The target is an ATP-dependent DNA ligase from Archaea, possibly a single domain of it.

Target sequence: MAIFVVQEHAASHLHWDLRLERNGVLKSWALPKEPPLEAGVKRLAIEVDGHPLGYEKFEGEIREGYGKGIVKRWDYGECKTEWKDGEVKTEFRGSKLRGRYVLARMKGKNWLFFKRDAK

Starting minibinder sequence: MTYKERLLKAAKNTAELIKGLEEIYNEAKKKGFSKSVMKELKDYTKEEFEKMIKNFKKDLKKIMKKYNQ

Folding the sequences together gives this model.
């Protein structure tokens, strides 16, 4: 089992950061729209630099400077992942993200993120 | 992580967001929106992409101002 976190950034313009643990690093994607909760909805996920472990526990408000109160933990939990080149299949055990999801690369650092249909 | 380090990370993240959005948008302009990856993103309109790019560029400018202070 691995961990995941989704951090909501509510500064000037909302976005969400999805982070999946792999080999001691939080592999990360930025989503300009809220993560999908239902099948049939595909979201753009833009691959960004990873974070070291421990960053997934960051929750609360930044009291100073840019983005006061900008980082909230939107979801957090365990996940089971299968990593392939250009495709990450993840079963989430979060409060909001639950069940089977796919990250699929479209081109370069641009990926699609979506929930799979229930069988 | 220090305040300046957090600002720099936010700036890099925002810049990569903008770059990704612009790459998709520019491809759609060249190929036509119906023949681009935009058809996979049914909940996104041309106008929504334009607005997102504009807004994140404003965010980046704000972050960089604070970083340089």
């Amino acid at each position: 089992m691995a961990i995941f976190v989704v951090q909501e950034h509510a500064a000037s313009h909302l976005h969400w950061d999805l982070r999946l643990e792999r080999n001691g690093v939080l592999k990360s994607w930025a989503l300009p729209k809220e993560p999908p909760l239902e099948a049939g909805v595909k979201r753009l996920a833009i691959e960004v630099d990873g974070h070291p472990l421990g960053y997934e526990k960051f929750e609360g408000e930044i009291r100073e400077g840019y983005g006061k109160g900008i980082v909230k933990r939107w979801d957090y939990g365990e996940c089971k992942t299968e990593w392939k080149d250009g495709e990450v299949k993840t079963e989430f055990r979060g409060s909001k993200l639950r069940g089977r999801y796919v990250l699929a690369r479209m081109k370069g650092k641009n990926w699609l993120f979506f929930k799979r249909d229930a069988k | 992580m220090t305040y300046k380090e957090r600002l720099l990370k936010a700036a890099k993240n925002t810049a990569e967001l903008i770059k990704g959005l612009e790459e998709i948008y520019n491809e759609a302009k060249k190929k036509g929106f119906s023949k681009s990856v935009m058809k996979e993103l049914k909940d996104y309109t041309k106008e929504e992409f334009e607005k997102m790019i504009k807004n994140f560029k404003k965010d980046l400018k704000k972050i960089m101002k604070k970083y340089n202070q």

Every structure and binding outcome here is a computed prediction, and nothing has been measured.

## Design 1

The first design applies p.Glu16Met/p.Phe56Tyr/p.Asp59His to the starting binder. Binder Glu16, in helix 1, forms a salt bridge with target Lys109. In helix 3, Phe56 rests against target His13, His15 and Pro32, and Asp59 hydrogen-bonds to target His13.

The mutations yield a stronger predicted binder and are carried forward. Met16 lies against target Val48, Tyr56 hydrogen-bonds to the target Leu14 backbone, and His59 keeps the His13 bond while reaching target Tyr66. Methionine plausibly suits the nonpolar valine, but the three effects cannot be separated.

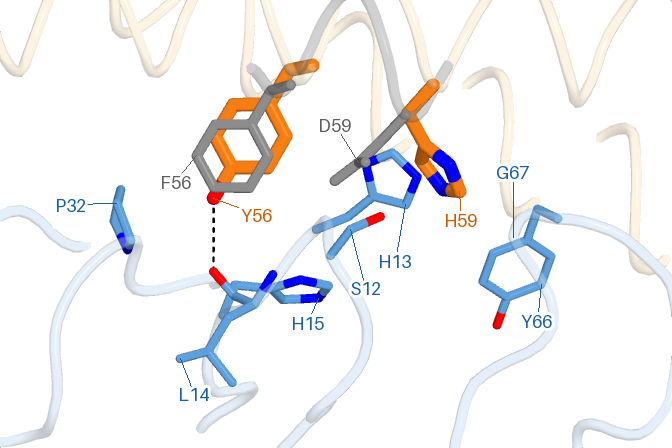
Binder p.Phe56Tyr/p.Asp59His, with old side chains in gray, new ones in orange and target residues, including His13, Leu14 and Tyr66, in blue. Throughout, dashed lines are the polar contacts of just the one model drawn; only those that persist from model to model count as bonds in the text.

## Design 2

The mutation p.Ala10Tyr enlarges a helix 1 residue that touches target Tyr66. With it applied, predicted binding is maintained, and the best design so far keeps alanine. Tyr10 meets the same target residue and finds no new partner, which may be why the larger ring adds little.

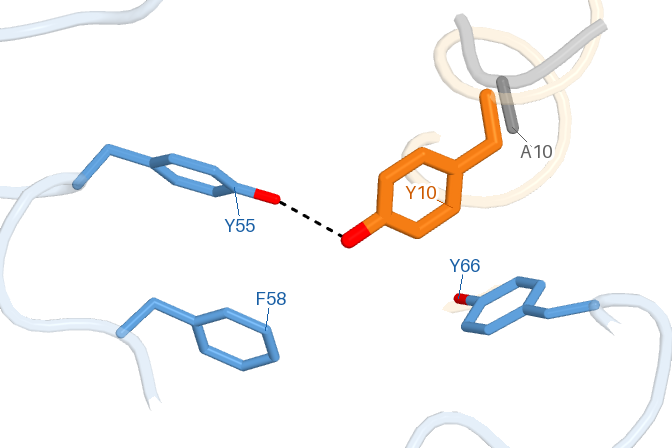
Binder p.Ala10Tyr beside target Tyr55, Phe58 and Tyr66.

## Design 3

Both mutations in p.Tyr3Val/p.Leu17Tyr fall in helix 1, where Tyr3 touches target Gly65 and Leu17 sits against target Ala30 and Ile46.

When the pair is modeled, the complex is destabilized, so neither is kept. Val3 has no lasting contact, while Tyr17 retains leucine's partners and adds target Pro32. Binder Leu41 also loses target Arg43. A bulky, polar-tipped ring may fit this nonpolar patch poorly, though the loss at position 3 could contribute.

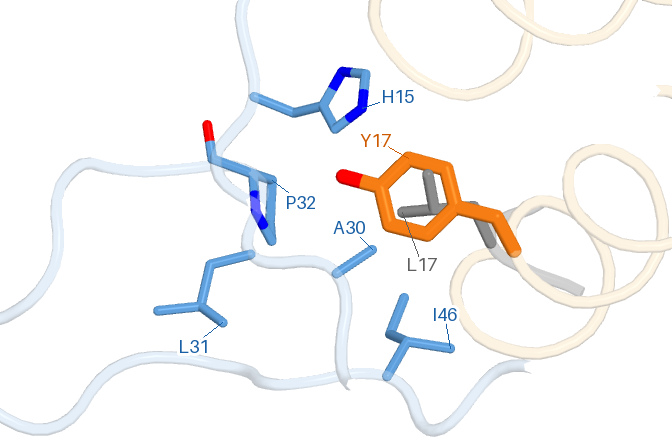
Binder p.Leu17Tyr among target Ala30, Pro32 and Ile46.

## Design 4

Next, p.Tyr3Glu/p.His59Asp replaces the binder tyrosine on target Gly65 and the histidine on target His13 and Tyr66.

This leaves an equally good binder in the prediction and is not adopted. Glu3 sits near the like charge of target Glu64, while Asp59 hydrogen-bonds to the backbone and side chain of target His13. The effects may both be small, or may cancel.

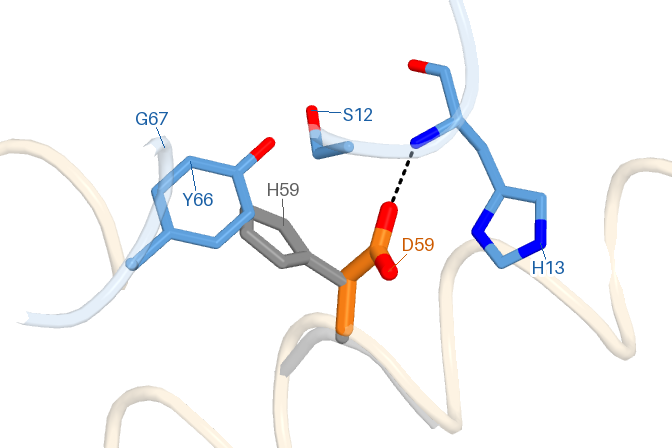
Binder p.His59Asp near target Ser12, His13 and Tyr66.

## Design 5

The single mutation p.Tyr56Phe removes the hydroxyl from the binder residue bonded to the target Leu14 backbone. Binding is expected to hold steady with this change, and Tyr56 stays. Phe56 exchanges the hydrogen bond for packing against target His15, suggesting that either aromatic ring serves here.

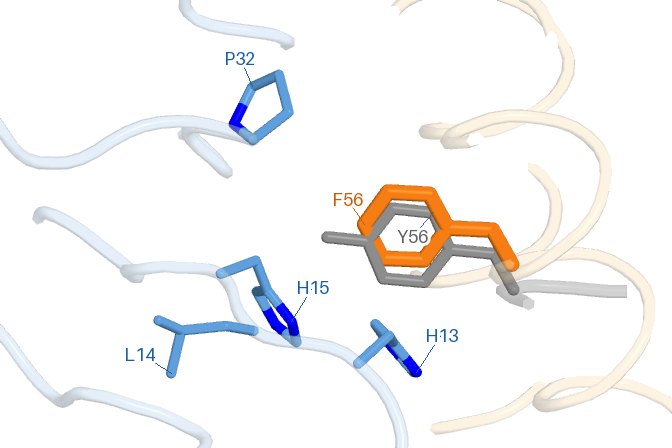
Binder p.Tyr56Phe with target His13, Leu14, His15 and Pro32.

## Design 6

The pair p.Leu41Ile/p.Tyr44Asn alters the binder loop between helices 2 and 3. Binder Leu41 nestles against target Arg43, Leu44 and Leu112. Binder Tyr44 lies along target Lys33 and hydrogen-bonds to the target Leu44 backbone.

When these are modeled, the complex is greatly destabilized, and both are dropped. The binder cannot be placed reliably, so there are no new contacts to interpret. Isoleucine branches closer to the backbone and asparagine lacks tyrosine's reach, so either could disrupt an anchoring loop.

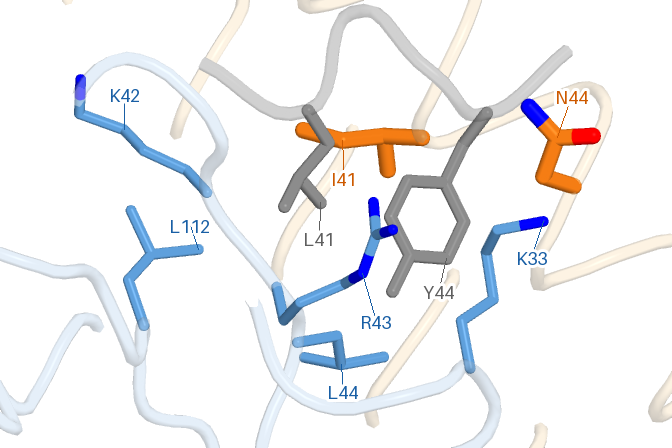
Binder p.Leu41Ile/p.Tyr44Asn with target Lys33, Arg43, Leu44 and Leu112.

## Design 7

In p.Leu17Trp/p.Lys66Asn, the outgoing leucine touches target Ala30 and Ile46, and the helix 3 lysine touches target Gly65.

The result is a much weaker predicted binder, which is set aside. Trp17 adds target His15, while Asn66 only grazes Gly65. Binder Tyr56 loses its backbone bond, and binder Leu41 again loses target Arg43. As with tyrosine, a large ring at position 17 may push neighboring contacts out of place, although neither ring is tested alone.

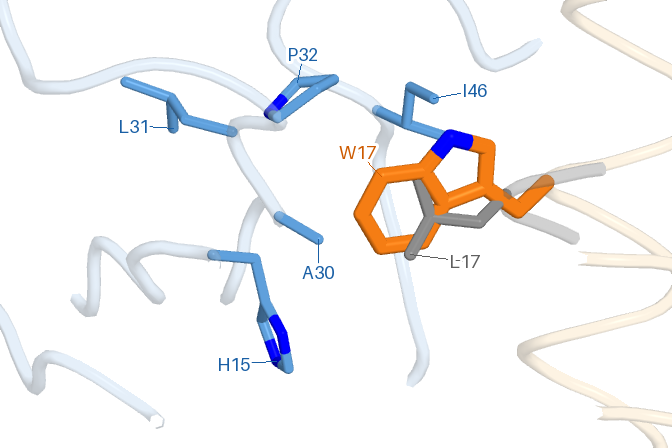
Binder p.Leu17Trp among target His15, Ala30 and Ile46.

## Design 8

The mutations p.Val37Glu/p.Lys62Ile change a helix 2 valine resting on target Met106 and a helix 3 lysine with no consistent partner.

With both applied, computed binding is about the same, and neither is retained. Glu37 merely brushes target Met106 and Lys107. Ile62 settles against target Gly65 and Tyr66, but binder His59 and Ile63 lose that tyrosine, so packing seems to be redistributed without a net gain.

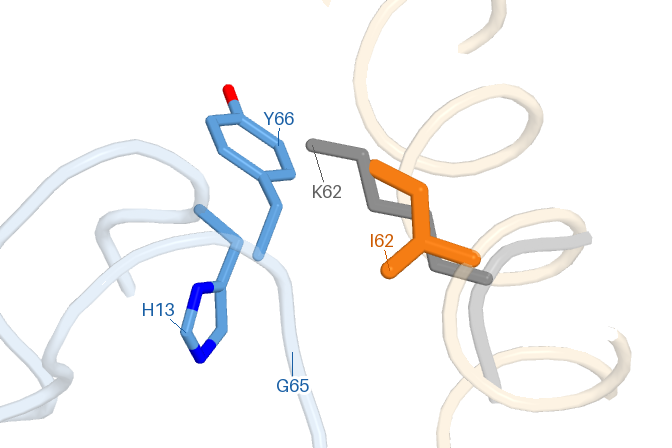
Binder p.Lys62Ile near target His13, Gly65 and Tyr66.

## Design 9

This design carries p.Gly20Tyr/p.His59Gln. Binder Gly20, in helix 1, hydrogen-bonds through its backbone to target Asn110, and binder His59 contacts target His13 and Tyr66.

The modeled complex is strongly destabilized, and the pair is discarded. Tyr20 meets target Ile46 and Lys109 but lacks the backbone bond, and Gln59 shifts to target Ser12. Binder Lys9 loses target Gly50 and His51, and binder Lys12 loses target Asp49. A side chain at position 20 may lever helix 1 away, though Gln59 could share the cost.

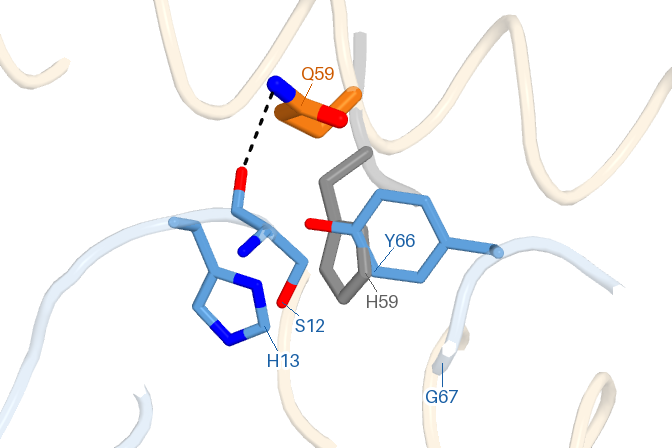
Binder p.His59Gln beside target Ser12, His13 and Tyr66.

## Design 10

The mutation p.Ile24Val shortens a helix 1 side chain that touches target Leu44 and Asn110. It makes a stronger predicted binder, which becomes the best design so far. Val24 keeps target Leu44 and gives up Asn110, while binder Leu17 gains target His15. Removing one carbon probably lets the helix seat better while preserving the nonpolar contact.

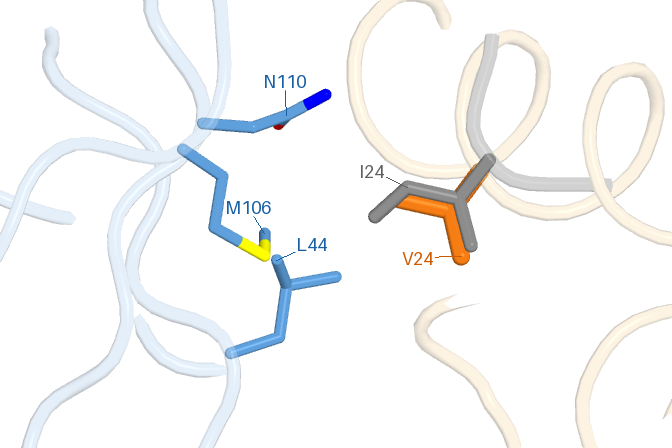
Binder p.Ile24Val with target Leu44, Met106 and Asn110.

## Design 11

Three mutations come together in p.Met16Leu/p.Gly20Gln/p.Asp43Trp. Binder Met16 touches target Val48, and Gly20 bonds to target Asn110. Asp43, in the binder loop, forms a salt bridge with target Arg43 and a backbone hydrogen bond to target Lys33.

With these applied, predicted binding is sharply reduced, and none is kept. Leu16 moves to target Lys109, and Gln20 contacts target Ile46, Lys109 and Asn110. Trp43 keeps the backbone bond but trades the salt bridge for packing against target Leu44, Met106 and Leu112. Binder Asn13, Glu23 and Val24 all lose contacts, again suggesting a displaced helix 1, though no single cause is isolated.

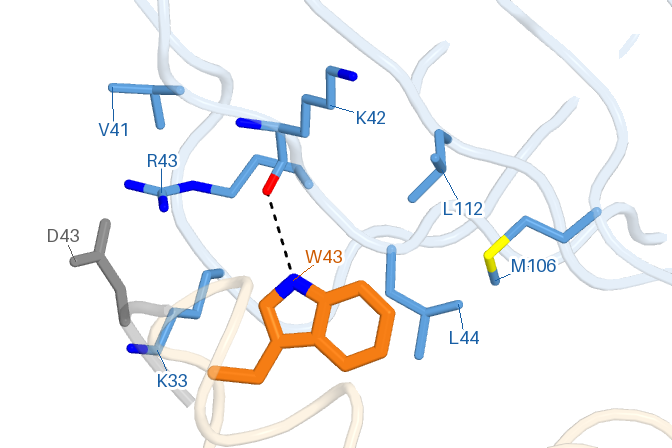
Binder p.Asp43Trp near target Lys33, Arg43, Leu44, Met106 and Leu112.

## Design 12

Here p.Gly20Trp/p.Lys66His replaces the glycine bonded to target Asn110 and the binder lysine now resting on target Tyr66.

When the pair is modeled, the complex is far less stable, and both are dropped. His66 keeps the same partner. Trp20 retains the backbone bond and spreads over target Ile46 and Gly108 through Asn110, yet binder Lys12, Asn13 and Glu23 lose contacts. Local packing appears to come at the expense of the rest of the helix.

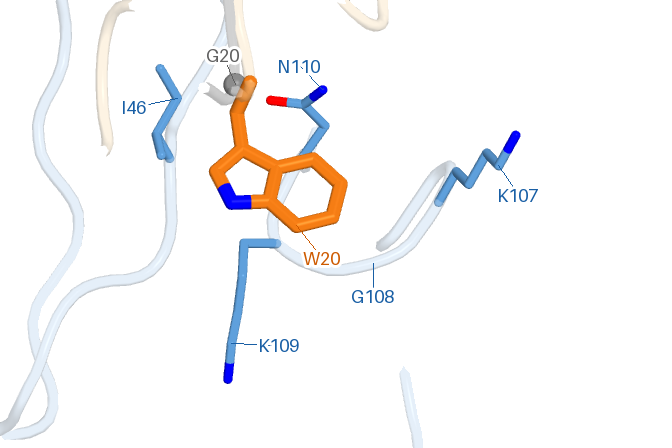
Binder p.Gly20Trp with target Ile46, Gly108, Lys109 and Asn110.

## Design 13

The pair p.Gly20Thr/p.Val37Met changes the same glycine at target Asn110, along with the valine on target Met106.

It leaves a far weaker predicted binder and is not carried forward. Met37 extends to target Lys107 and Asn110, while Thr20 touches target Ile46 without the backbone bond. Binder Lys12, Leu17 and Glu23 lose contacts. Even a modest side chain seems too large at position 20, although every replacement there comes with another mutation.

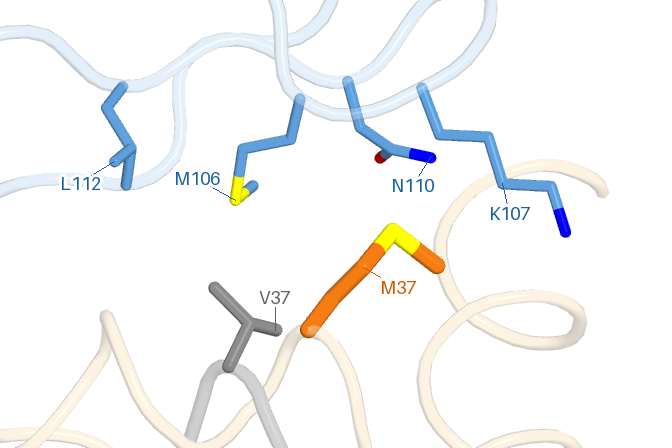
Binder p.Val37Met beside target Met106, Lys107 and Asn110.

## Design 14

In p.Met16Lys/p.Glu48Asp/p.His59Asp, the outgoing Met16 touches target Val48. In binder helix 3, Glu48 packs and forms a salt bridge with target Lys33, and His59 touches target His13 and Tyr66.

With these applied, binding is expected to be reduced, so the best design so far stands. Asp48 keeps only the salt bridge, and Asp59 hydrogen-bonds to target His13. Lys16 stays on target Val48 and pairs with target Asp49, which binder Lys12 loses. The new salt bridge may simply displace an existing one, while the shorter Asp48 gives up packing.

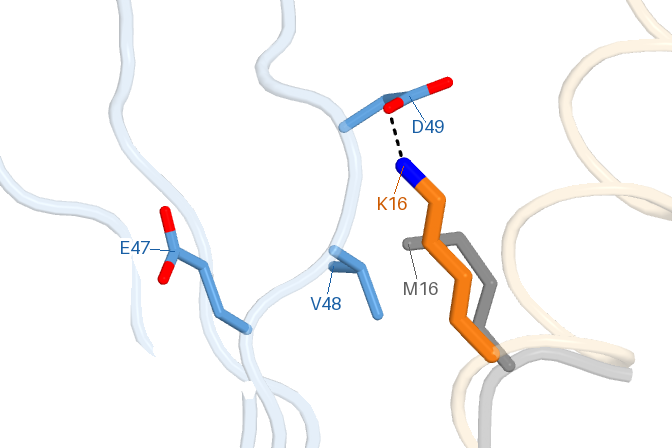
Binder p.Met16Lys near target Glu47, Val48 and Asp49.

## Design 15

The mutations p.Leu17Val/p.His59Asp replace the leucine on target His15, Ala30 and Ile46 and the histidine on target His13 and Tyr66.

When they are modeled, the complex is stabilized, and both are carried forward. Val17 touches only target Ala30, and Asp59 hydrogen-bonds to the backbone and side chain of target Ser12. Binder Tyr56 exchanges its backbone bond for packing against target His15 and Pro32. Since Asp59 also appears in neutral and weaker predictions, the smaller Val17 may be what lets helix 3 settle, but it is not tested alone.

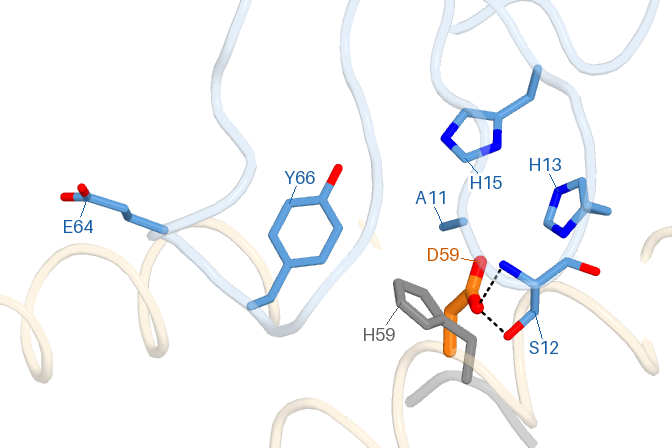
Binder p.His59Asp with target Ser12, His13 and Tyr66.

## Design 16

The mutation p.Arg6His changes a helix 1 arginine that only skims target Tyr55. It gives an equally good predicted binder and is not adopted. His6 hydrogen-bonds to that tyrosine and lies against target Tyr55, Phe58 and Glu59. The contacts do not explain why this brings no gain.

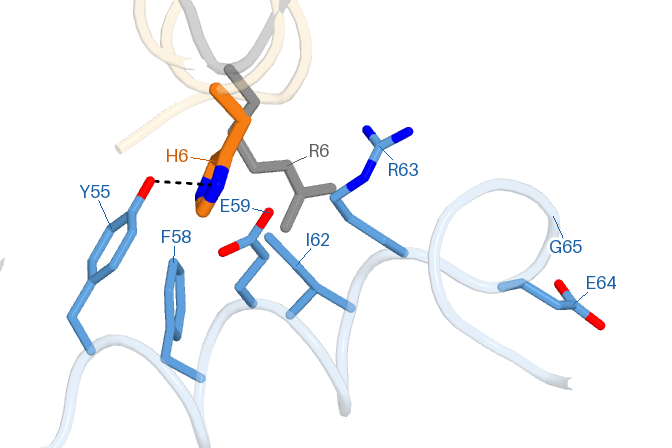
Binder p.Arg6His beside target Tyr55, Phe58 and Glu59.

## The best design

Design 15 ranks highest, with a confidently modeled interface and far better predicted binding than the start. It carries p.Glu16Met/p.Leu17Val/p.Ile24Val/p.Phe56Tyr, and position 59 is back to its starting aspartate.

Final sequence: MTYKERLLKAAKNTAMVIKGLEEVYNEAKKKGFSKSVMKELKDYTKEEFEKMIKNYKKDLKKIMKKYNQ

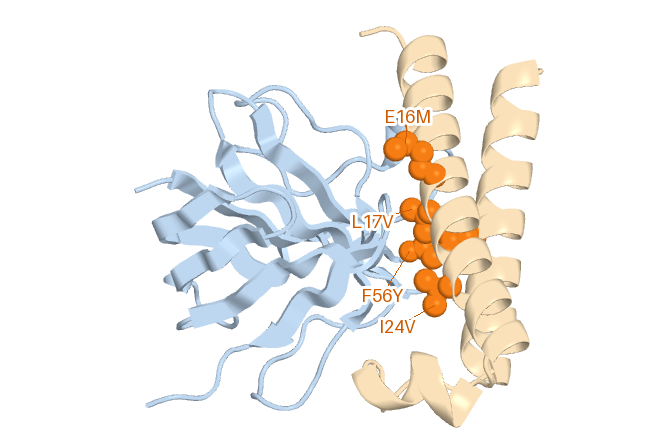
The final complex, with the target in pale blue, the binder in pale orange and side chains that differ from the start as orange spheres.

## What this target wants

The predictions favor a compact, nonpolar face on binder helix 1: glycine at 20 against target Asn110, valine at 17 on target Ala30, and valine at 24 on target Leu44. Of the gains, only Val24 is isolated by a single mutation. Binder Met16 and Leu21 cover target Val48 and Ile46, and Lys12 pairs with target Asp49.

In and around the binder loop, the favored design keeps Leu41 and Tyr44 for packing, with acidic Glu40, Asp43 and Glu48 facing target Lys42, Arg43 and Lys33, respectively. In helix 3, either tyrosine or phenylalanine serves at 56, and aspartate or histidine at 59 suits the target loop holding Ser12 and His13.

The predictions disfavor designs with a side chain at binder position 20, a large aromatic ring at 17, or Leu41 and Tyr44 replaced together. Extra bulk or contacts at binder positions 6, 10 and 62 bring no predicted benefit, so close seating of the helices appears to matter more than added contact.